The binder covers a surface of YjbR, a protein from Lentzea, made of an exposed strand edge, a neighboring helix and the loop leading into that helix.

Target: MTGTRKDDGRAPEWLHRLARERTRYEEQLGWPAWIVVGQRCLCMRTPGAVVVEQDVALRVVEAVPACGPALHRFDGNWVFLTSTAHVPEGNVRQGVTMLAWPVVELPDTEHSPRWAVAPAAHRPLPTAADVLAAIDLVRGAAAA

Starting binder: MSIDAIISPDMSEEDKELFVRLFRANGIPADLEEDILFKNPEILFSWDPDTDKIEIKEVFRDD

Modelled complex:
């Protein structure tokens, strides 16, 4: 696709696309996202998140399906979005980091493969405590 | 309806020139255009996709 030949006062199509996707996140999920131009992406601040490595995260989702949504991160960890911040923040278990009010990059669409567990309009975000408890459950079962 | 957006310091040269033109069409000062091209500032702005109107909310400079 070649660039537009319209007046210089018009925003590029990719910015309009992000605006539409931002609106979908807000209307369908109630998520207040904003646009980061330099990265051509959407961002959102959530009350909390739980970062855990993929092998554990897969077991969590299998055992406790209510623990979504979650994003893939470039380091092989998953980021579960939560409705609450955990206190204390930080590395609370080996390989488990609790974040309070993090900024997360949203994929352009809720159907993106960057969602390890896709969000759904009818499914509330779990609490940070619920996700941590699910992690403890699957690790306790494996240790047994 | 206006959307908040932010320019990050890692914007590509192509996108820098694009946003300089867009800001210029909205009457944004020439000093800010030079900052975008040469200093990579962080800029918070609002944008109305229906009218393409832009309003600068804040410019964060590190000098």
């Amino acid at each position: 696709m070649t660039g537009t030949r319209k007046d210089d006062g018009r925003a590029p199509e990719w910015l309009h696309r992000l605006a539409r996707e931002r609106t979908r996140y807000e209307e369908q999920l109630g998520w207040p996202a904003w646009i980061v131009v330099g990265q051509r992406c959407l961002c959102m601040r959530t009350p909390g998140a739980v970062v855990v490595e993929q092998d554990v995260a897969l077991r969590v989702v299998e055992a406790v399906p209510a623990c979504g949504p979650a994003l893939h991160r470039f380091d092989g960890n998953w980021v579960f979005l939560t409705s609450t911040a955990h206190v204390p923040e930080g590395n609370v278990r080996q390989g488990v980091t609790m974040l309070a009010w993090p900024v997360v990059e949203l994929p352009d669409t809720e159907h993106s493969p960057r969602w390890a567990v896709a969000p759904a309009a009818h499914r509330p975000l779990p609490t940070a405590a619920d996700v941590l408890a699910a992690i403890d459950l699957v690790r306790g079962a494996a240790a047994a | 309806m206006s959307i908040d957006a932010i320019i990050s310091p890692d914007m590509s040269e192509e996108d820098k020139e694009l946003f300089v033109r867009l800001f210029r069409a909205n009457g944004i000062p020439a000093d800010l255009e030079e900052d975008i091209l040469f200093k990579n500032p962080e800029i918070l702005f609002s944008w109305d996709p229906d009218t393409d109107k832009i309003e600068i909310k804040e410019v964060f400079r590190d000098d």

The first strand of this 63-residue minibinder pairs with the target's backbone at I35 and V37, while its first helix lies along the target's loop. All structures and outcomes here are computer predictions, and real binding may differ. Each mutant makes substitutions in the incumbent, the best binder so far.

What does I3H/M11S do, given that the binder's strand residue I3 rests on target A19, R22 and I35, and its loop residue M11 on target G38? Predicted binding is improved, and this mutant becomes the incumbent. H3 keeps target A19 and R22 and adds a hydrogen bond to R22, while S11 only grazes G38. The new bond may help, though either substitution could be responsible.

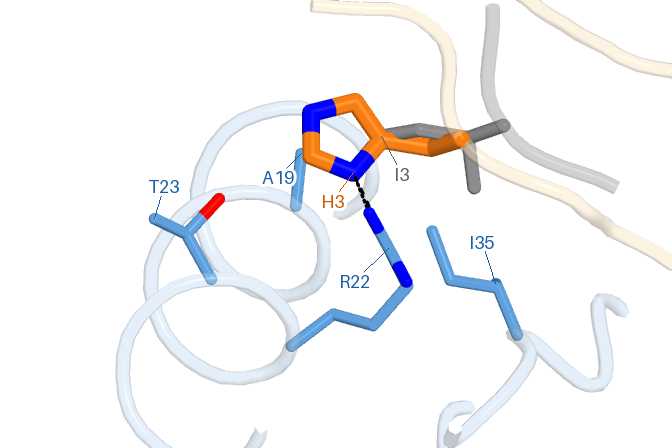
I3H near target A19, R22, T23 and I35, with the old side chain gray, the new one orange and target residues blue. The close-ups each come from a single predicted structure, whose polar contacts are dashed; the text goes by what most predictions agree on, which may be fewer bonds.

How does L18Q/F19L fare in the binder's helix, where L18 lies against target P12 and F19 against target W14, L15 and V37? It is predicted to destabilize the complex. Q18 keeps P12 and hydrogen bonds to target W14, but L19 reaches only V37. The polar bond probably cannot make up for the aromatic ring's packing.

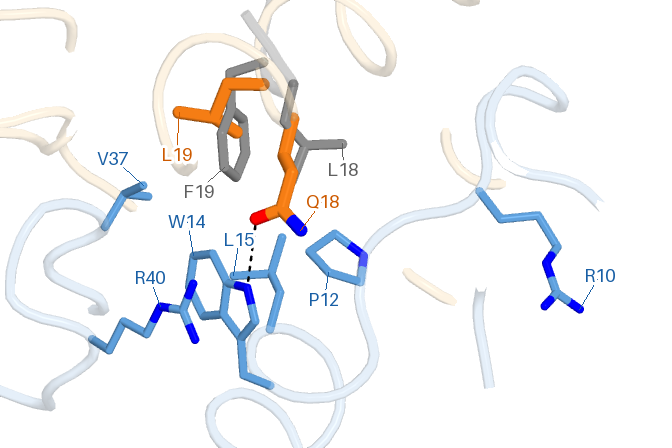
L18Q/F19L near target R10, P12, W14, L15, V37 and R40.

The binder's S2 makes a backbone hydrogen bond to target R22, and its D10 brushes target Q39, so what follows from S2A/D10E? Predicted binding is essentially unchanged, and the incumbent stays. A2 has little contact with R22, and E10 still just brushes Q39. Neither original loop side chain seems essential.

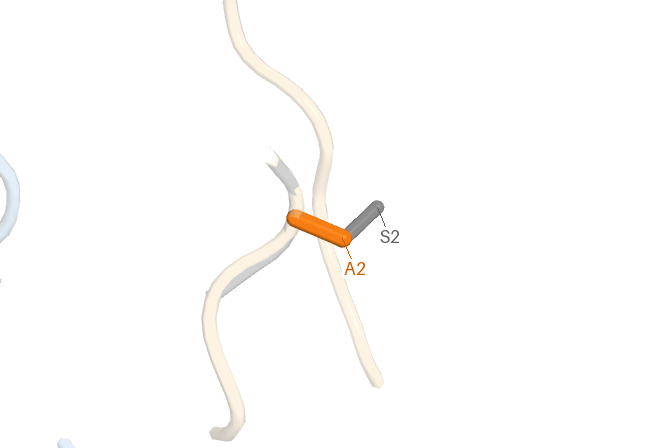
S2A, with no target residue close enough to draw.

What about S2Y/I7D, which changes that same serine and the binder strand residue that packs on target V37? Predicted binding is sharply reduced, and no reliable pose emerges. A charge against the greasy valine is a plausible cause, though the tyrosine may contribute.

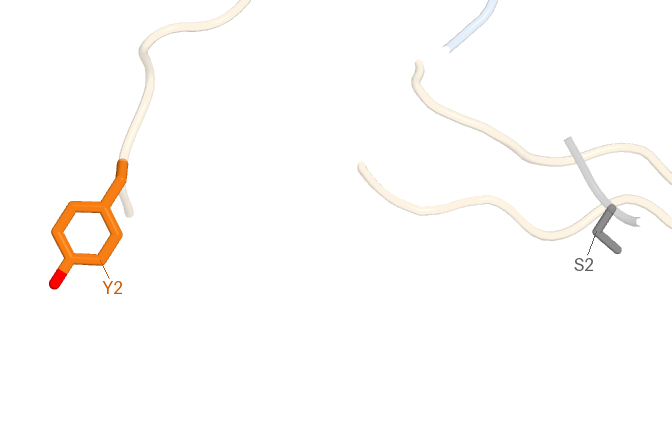
S2Y, with the mutant laid onto the incumbent's pose and no target residue close enough to draw.

The binder's D4 pairs backbone to backbone with target I35, and F45, in its second strand, touches target V37. Where does D4R/F45P lead? The complex is predicted to be greatly destabilized, with no dependable placement of the binder. Proline lacks the amide hydrogen used in strand pairing and may disrupt the binder's sheet, but the charge reversal is also a suspect.

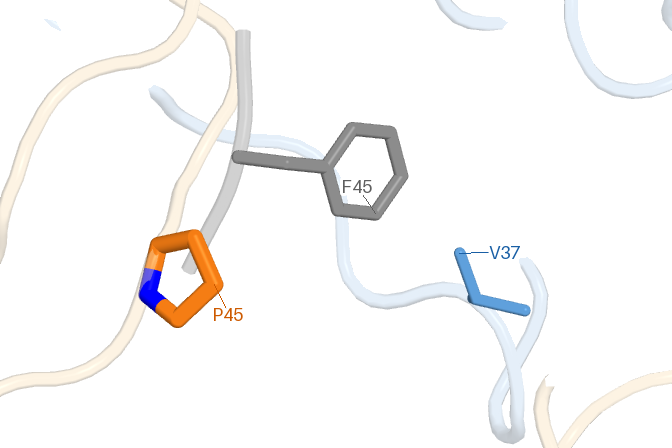
F45P near target V37, with the mutant laid onto the incumbent's pose.

What happens with E14Y/L18V, when the binder's helix residue E14 has no steady partner and L18 sits on target P12? Predicted binding is reduced. Y14 scarcely reaches target R40, and V18 still meets P12. The contacts explain little, although valine suits helices less well than leucine does.

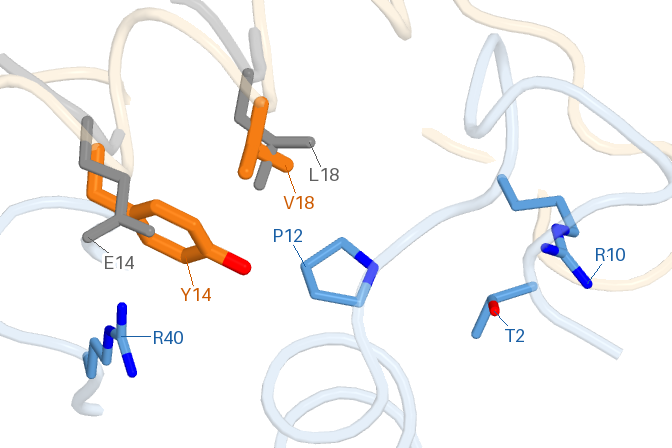
E14Y/L18V near target T2, R10, P12 and R40.

How does the binder respond to H3D/F19A, with H3 on target A19 and R22, and F19 on target W14, L15 and V37? Predicted binding is greatly reduced, and the pose becomes uncertain. Alanine would leave a hydrophobic patch uncovered, and aspartate may pack less well than histidine; the two effects cannot be separated here.

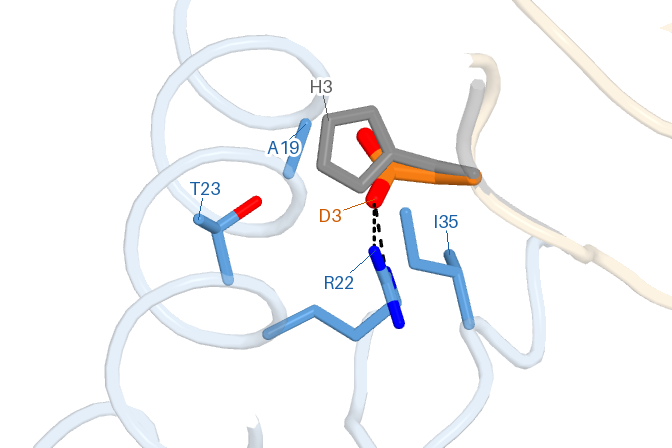
H3D near target A19, R22, T23 and I35.

The binder's helix residue D15 forms a salt bridge with target R40, while D52, in its third strand, skims target G9. What comes of D15Q/D52E? It is predicted to destabilize the complex severely, leaving no trustworthy pose. Neutral glutamine cannot keep the salt bridge, which seems a likelier cause than lengthening D52.

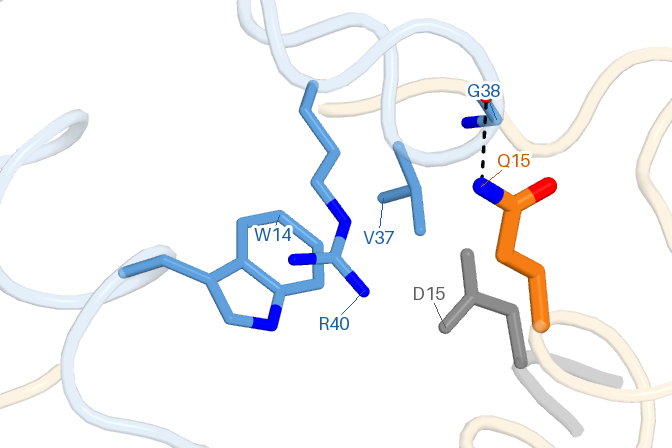
D15Q near target W14, V37, G38 and R40.

And H3D/R21K, which replaces the histidine bonded to target R22 and a helix arginine that forms a salt bridge with target D8? Predicted binding is again much reduced, without a reliable pose. Lysine preserves the charge, so suspicion falls on the recurring H3D, even though aspartate might seem a natural partner for R22.

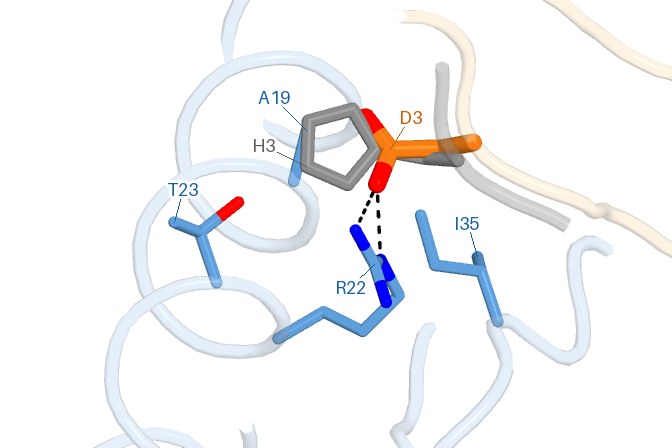
H3D beside target A19, R22, T23 and I35.

What is the effect of S2W/I7L, at the serine bonded to target R22 and the isoleucine on target V37? This mutant is predicted to stabilize the complex and takes over as incumbent. W2 and L7 touch those partners only lightly, and the binder's I6 stops packing on target V36, so the contacts do not explain the gain.

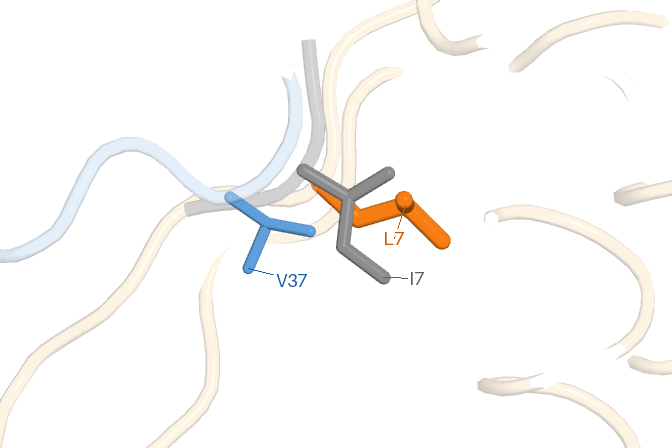
I7L near target V37.

The binder's helix residue L22 lies on target G9, R10 and A11, whereas its loop residue L32 has no lasting target contact. How does L22M/L32G turn out? Predicted binding is improved, and both substitutions are carried forward. M22 packs on G9 and A11, G32 has no steady partner, and the binder's F45 leaves target V37. Flexible methionine may fit the target's loop better, or glycine may ease a turn in the binder.

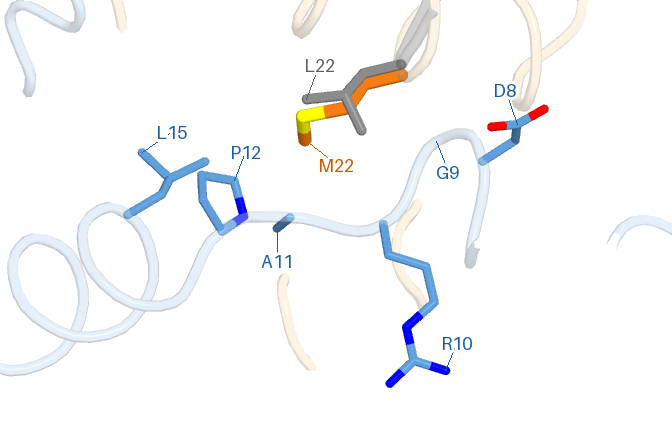
L22M near target D8, G9, R10, A11, P12 and L15.

What does A5V/P29K bring, with the binder's strand residue A5 on target I35 and its loop residue P29 lacking a regular partner? Predicted binding is about the same, so neither is kept. V5 also packs on I35, and K29 finds no steady contact. Either small hydrophobic side chain appears to serve at position 5.

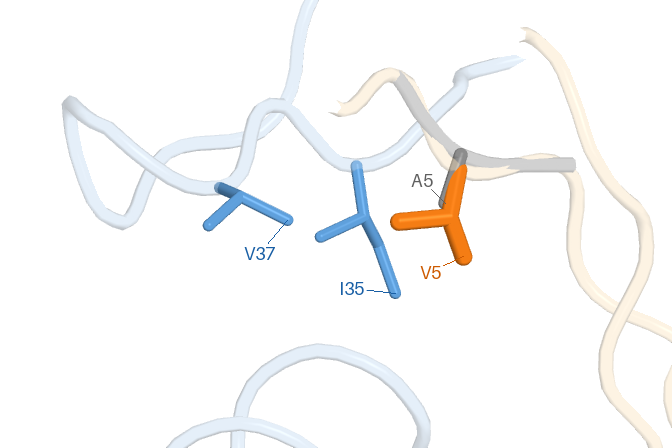
A5V near target I35 and V37.

How about D4E/F38L, where the binder's D4 pairs with target I35 and its loop residue F38 makes no steady target contact? The complex is predicted to be strongly destabilized. E4 keeps the backbone pairing, L38 gains no partner, and the binder's M22 and F45 pick up target R10 and V37. These contacts do not account for the loss; F38 might support the binder's own fold.

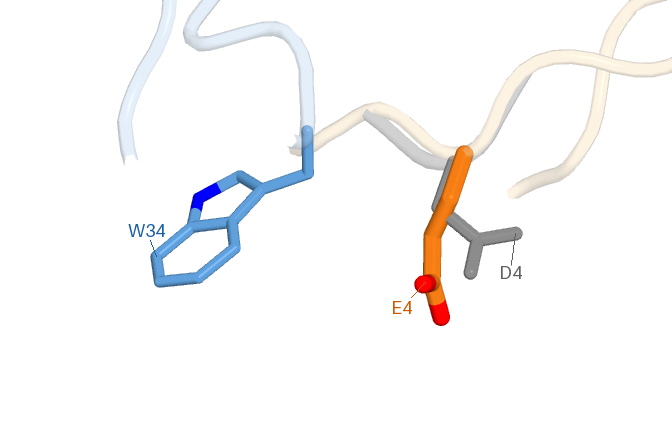
D4E near target W34.

The binder's S11 grazes target G38, and its M22 covers target G9 and A11. What results from S11Y/M22E? Predicted binding is drastically reduced, and the binder cannot be placed with confidence. Glutamate may be a poor match for this small, uncharged patch, and tyrosine may crowd the loop.

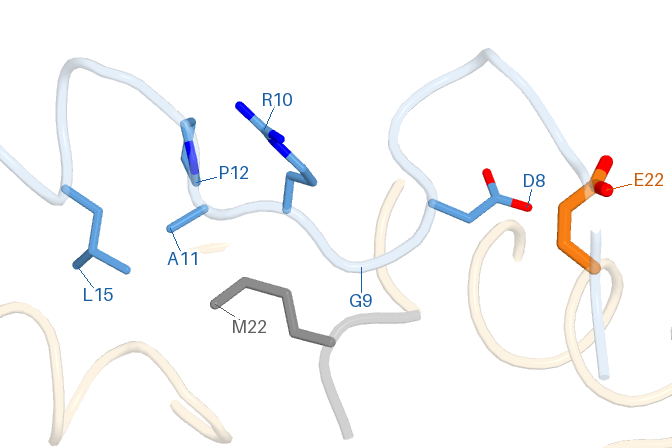
M22E near target D8, G9, R10, A11, P12 and L15, with the mutant laid onto the incumbent's pose.

What does S11G/F19Y do to that serine and to the ring lying on target W14, L15 and V37? It is predicted to destabilize the complex greatly. G11 still skims target G38, but Y19 retains only V37, while the binder's M22 now reaches L15. The hydroxyl may push the ring off its hydrophobic seat, though glycine could also loosen the loop.

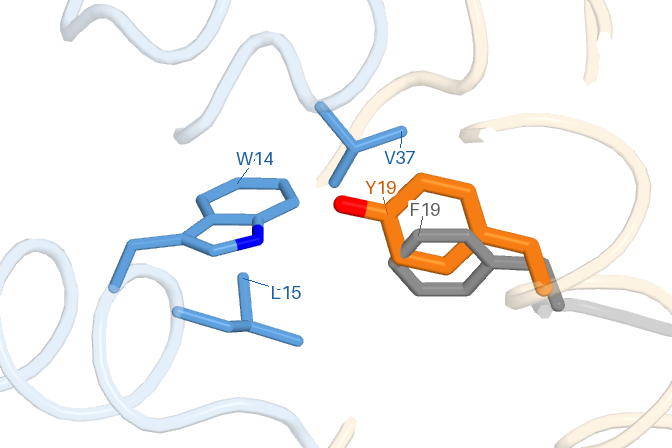
F19Y near target W14, L15 and V37.

Where does D4E/R21P leave the binder, whose D4 pairs with target I35 and whose R21 now only brushes target D8 and G9? Predicted binding is heavily reduced. E4 keeps its pairing, P21 meets target D7, and the binder's M22 adds target R10. Proline probably distorts the helix, but D4E has now featured in two large losses and may itself be costly.

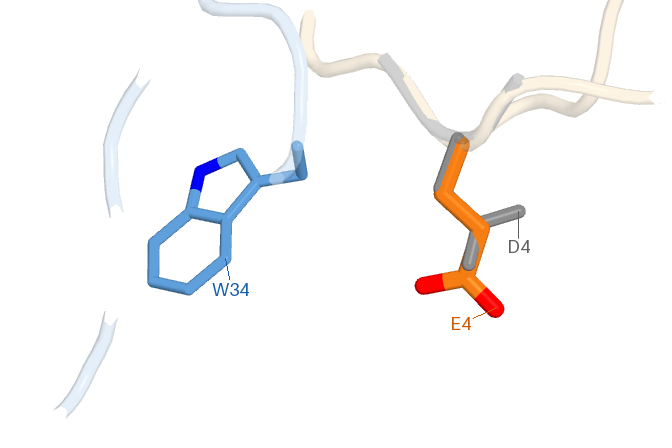
D4E beside target W34.

What if L7I/M22L restores two starting residues, where L7 now packs on target V37 and M22 on target G9 and A11? Predicted binding is greatly reduced. I7 still touches V37, and L22 adds target R10, so no lost contact explains it. The result suggests that L7, M22 or both matter in this design, perhaps through their shape.

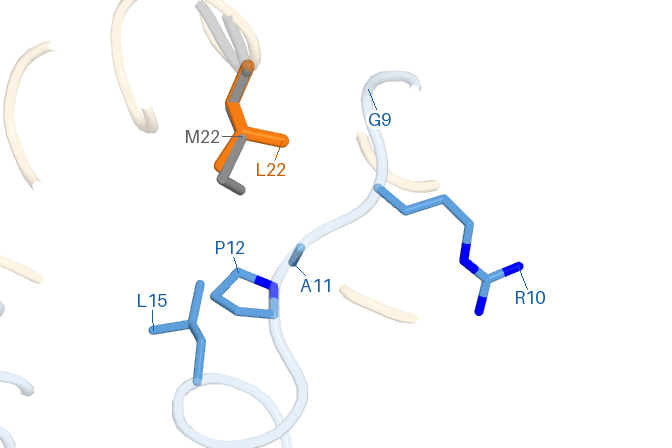
M22L near target G9, R10, A11, P12 and L15.

The best design carries S2W/I3H/I7L/M11S/L22M/L32G. Its interface is modelled with confidence, and its predicted binding is greatly improved over the start.

Final binder: MWHDAILSPDSSEEDKELFVRMFRANGIPADGEEDILFKNPEILFSWDPDTDKIEIKEVFRDD

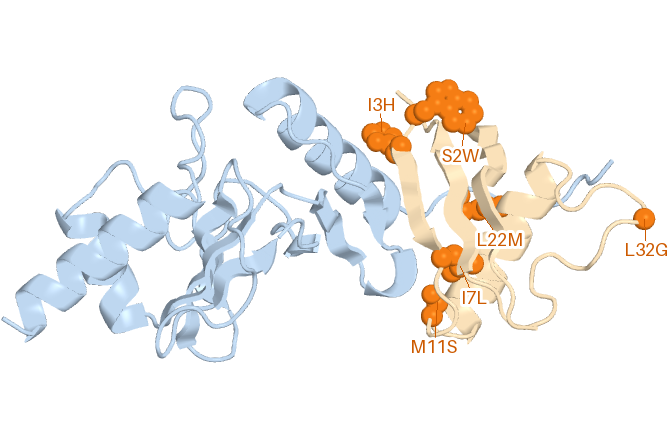
The final complex, with the target pale blue, the binder pale orange and the side chains that differ from the start as orange spheres.

The predictions favor a binder strand whose positions 4 and 6 pair with the backbone of target I35 and V37. Along it, they favor histidine at 3 against target A19 and R22, aspartate at 4, a small hydrophobic residue at 5 on target I35, and leucine at 7 on target V37. In the binder's helix they favor aspartate at 15 facing target R40, leucine at 18 on target P12, phenylalanine at 19 across target W14, L15 and V37, and methionine at 22 on target G9 and A11. The binder's W47, never varied, covers target A11, L15, H16 and A19.

Because substitutions always come in pairs, these individual preferences are inferences. On that basis, the predictions argue against acidic residues at binder positions 3, 7 and 22, neutralizing D15, replacing D4 or F19 even with close relatives, and putting proline inside the binder's helix or sheet.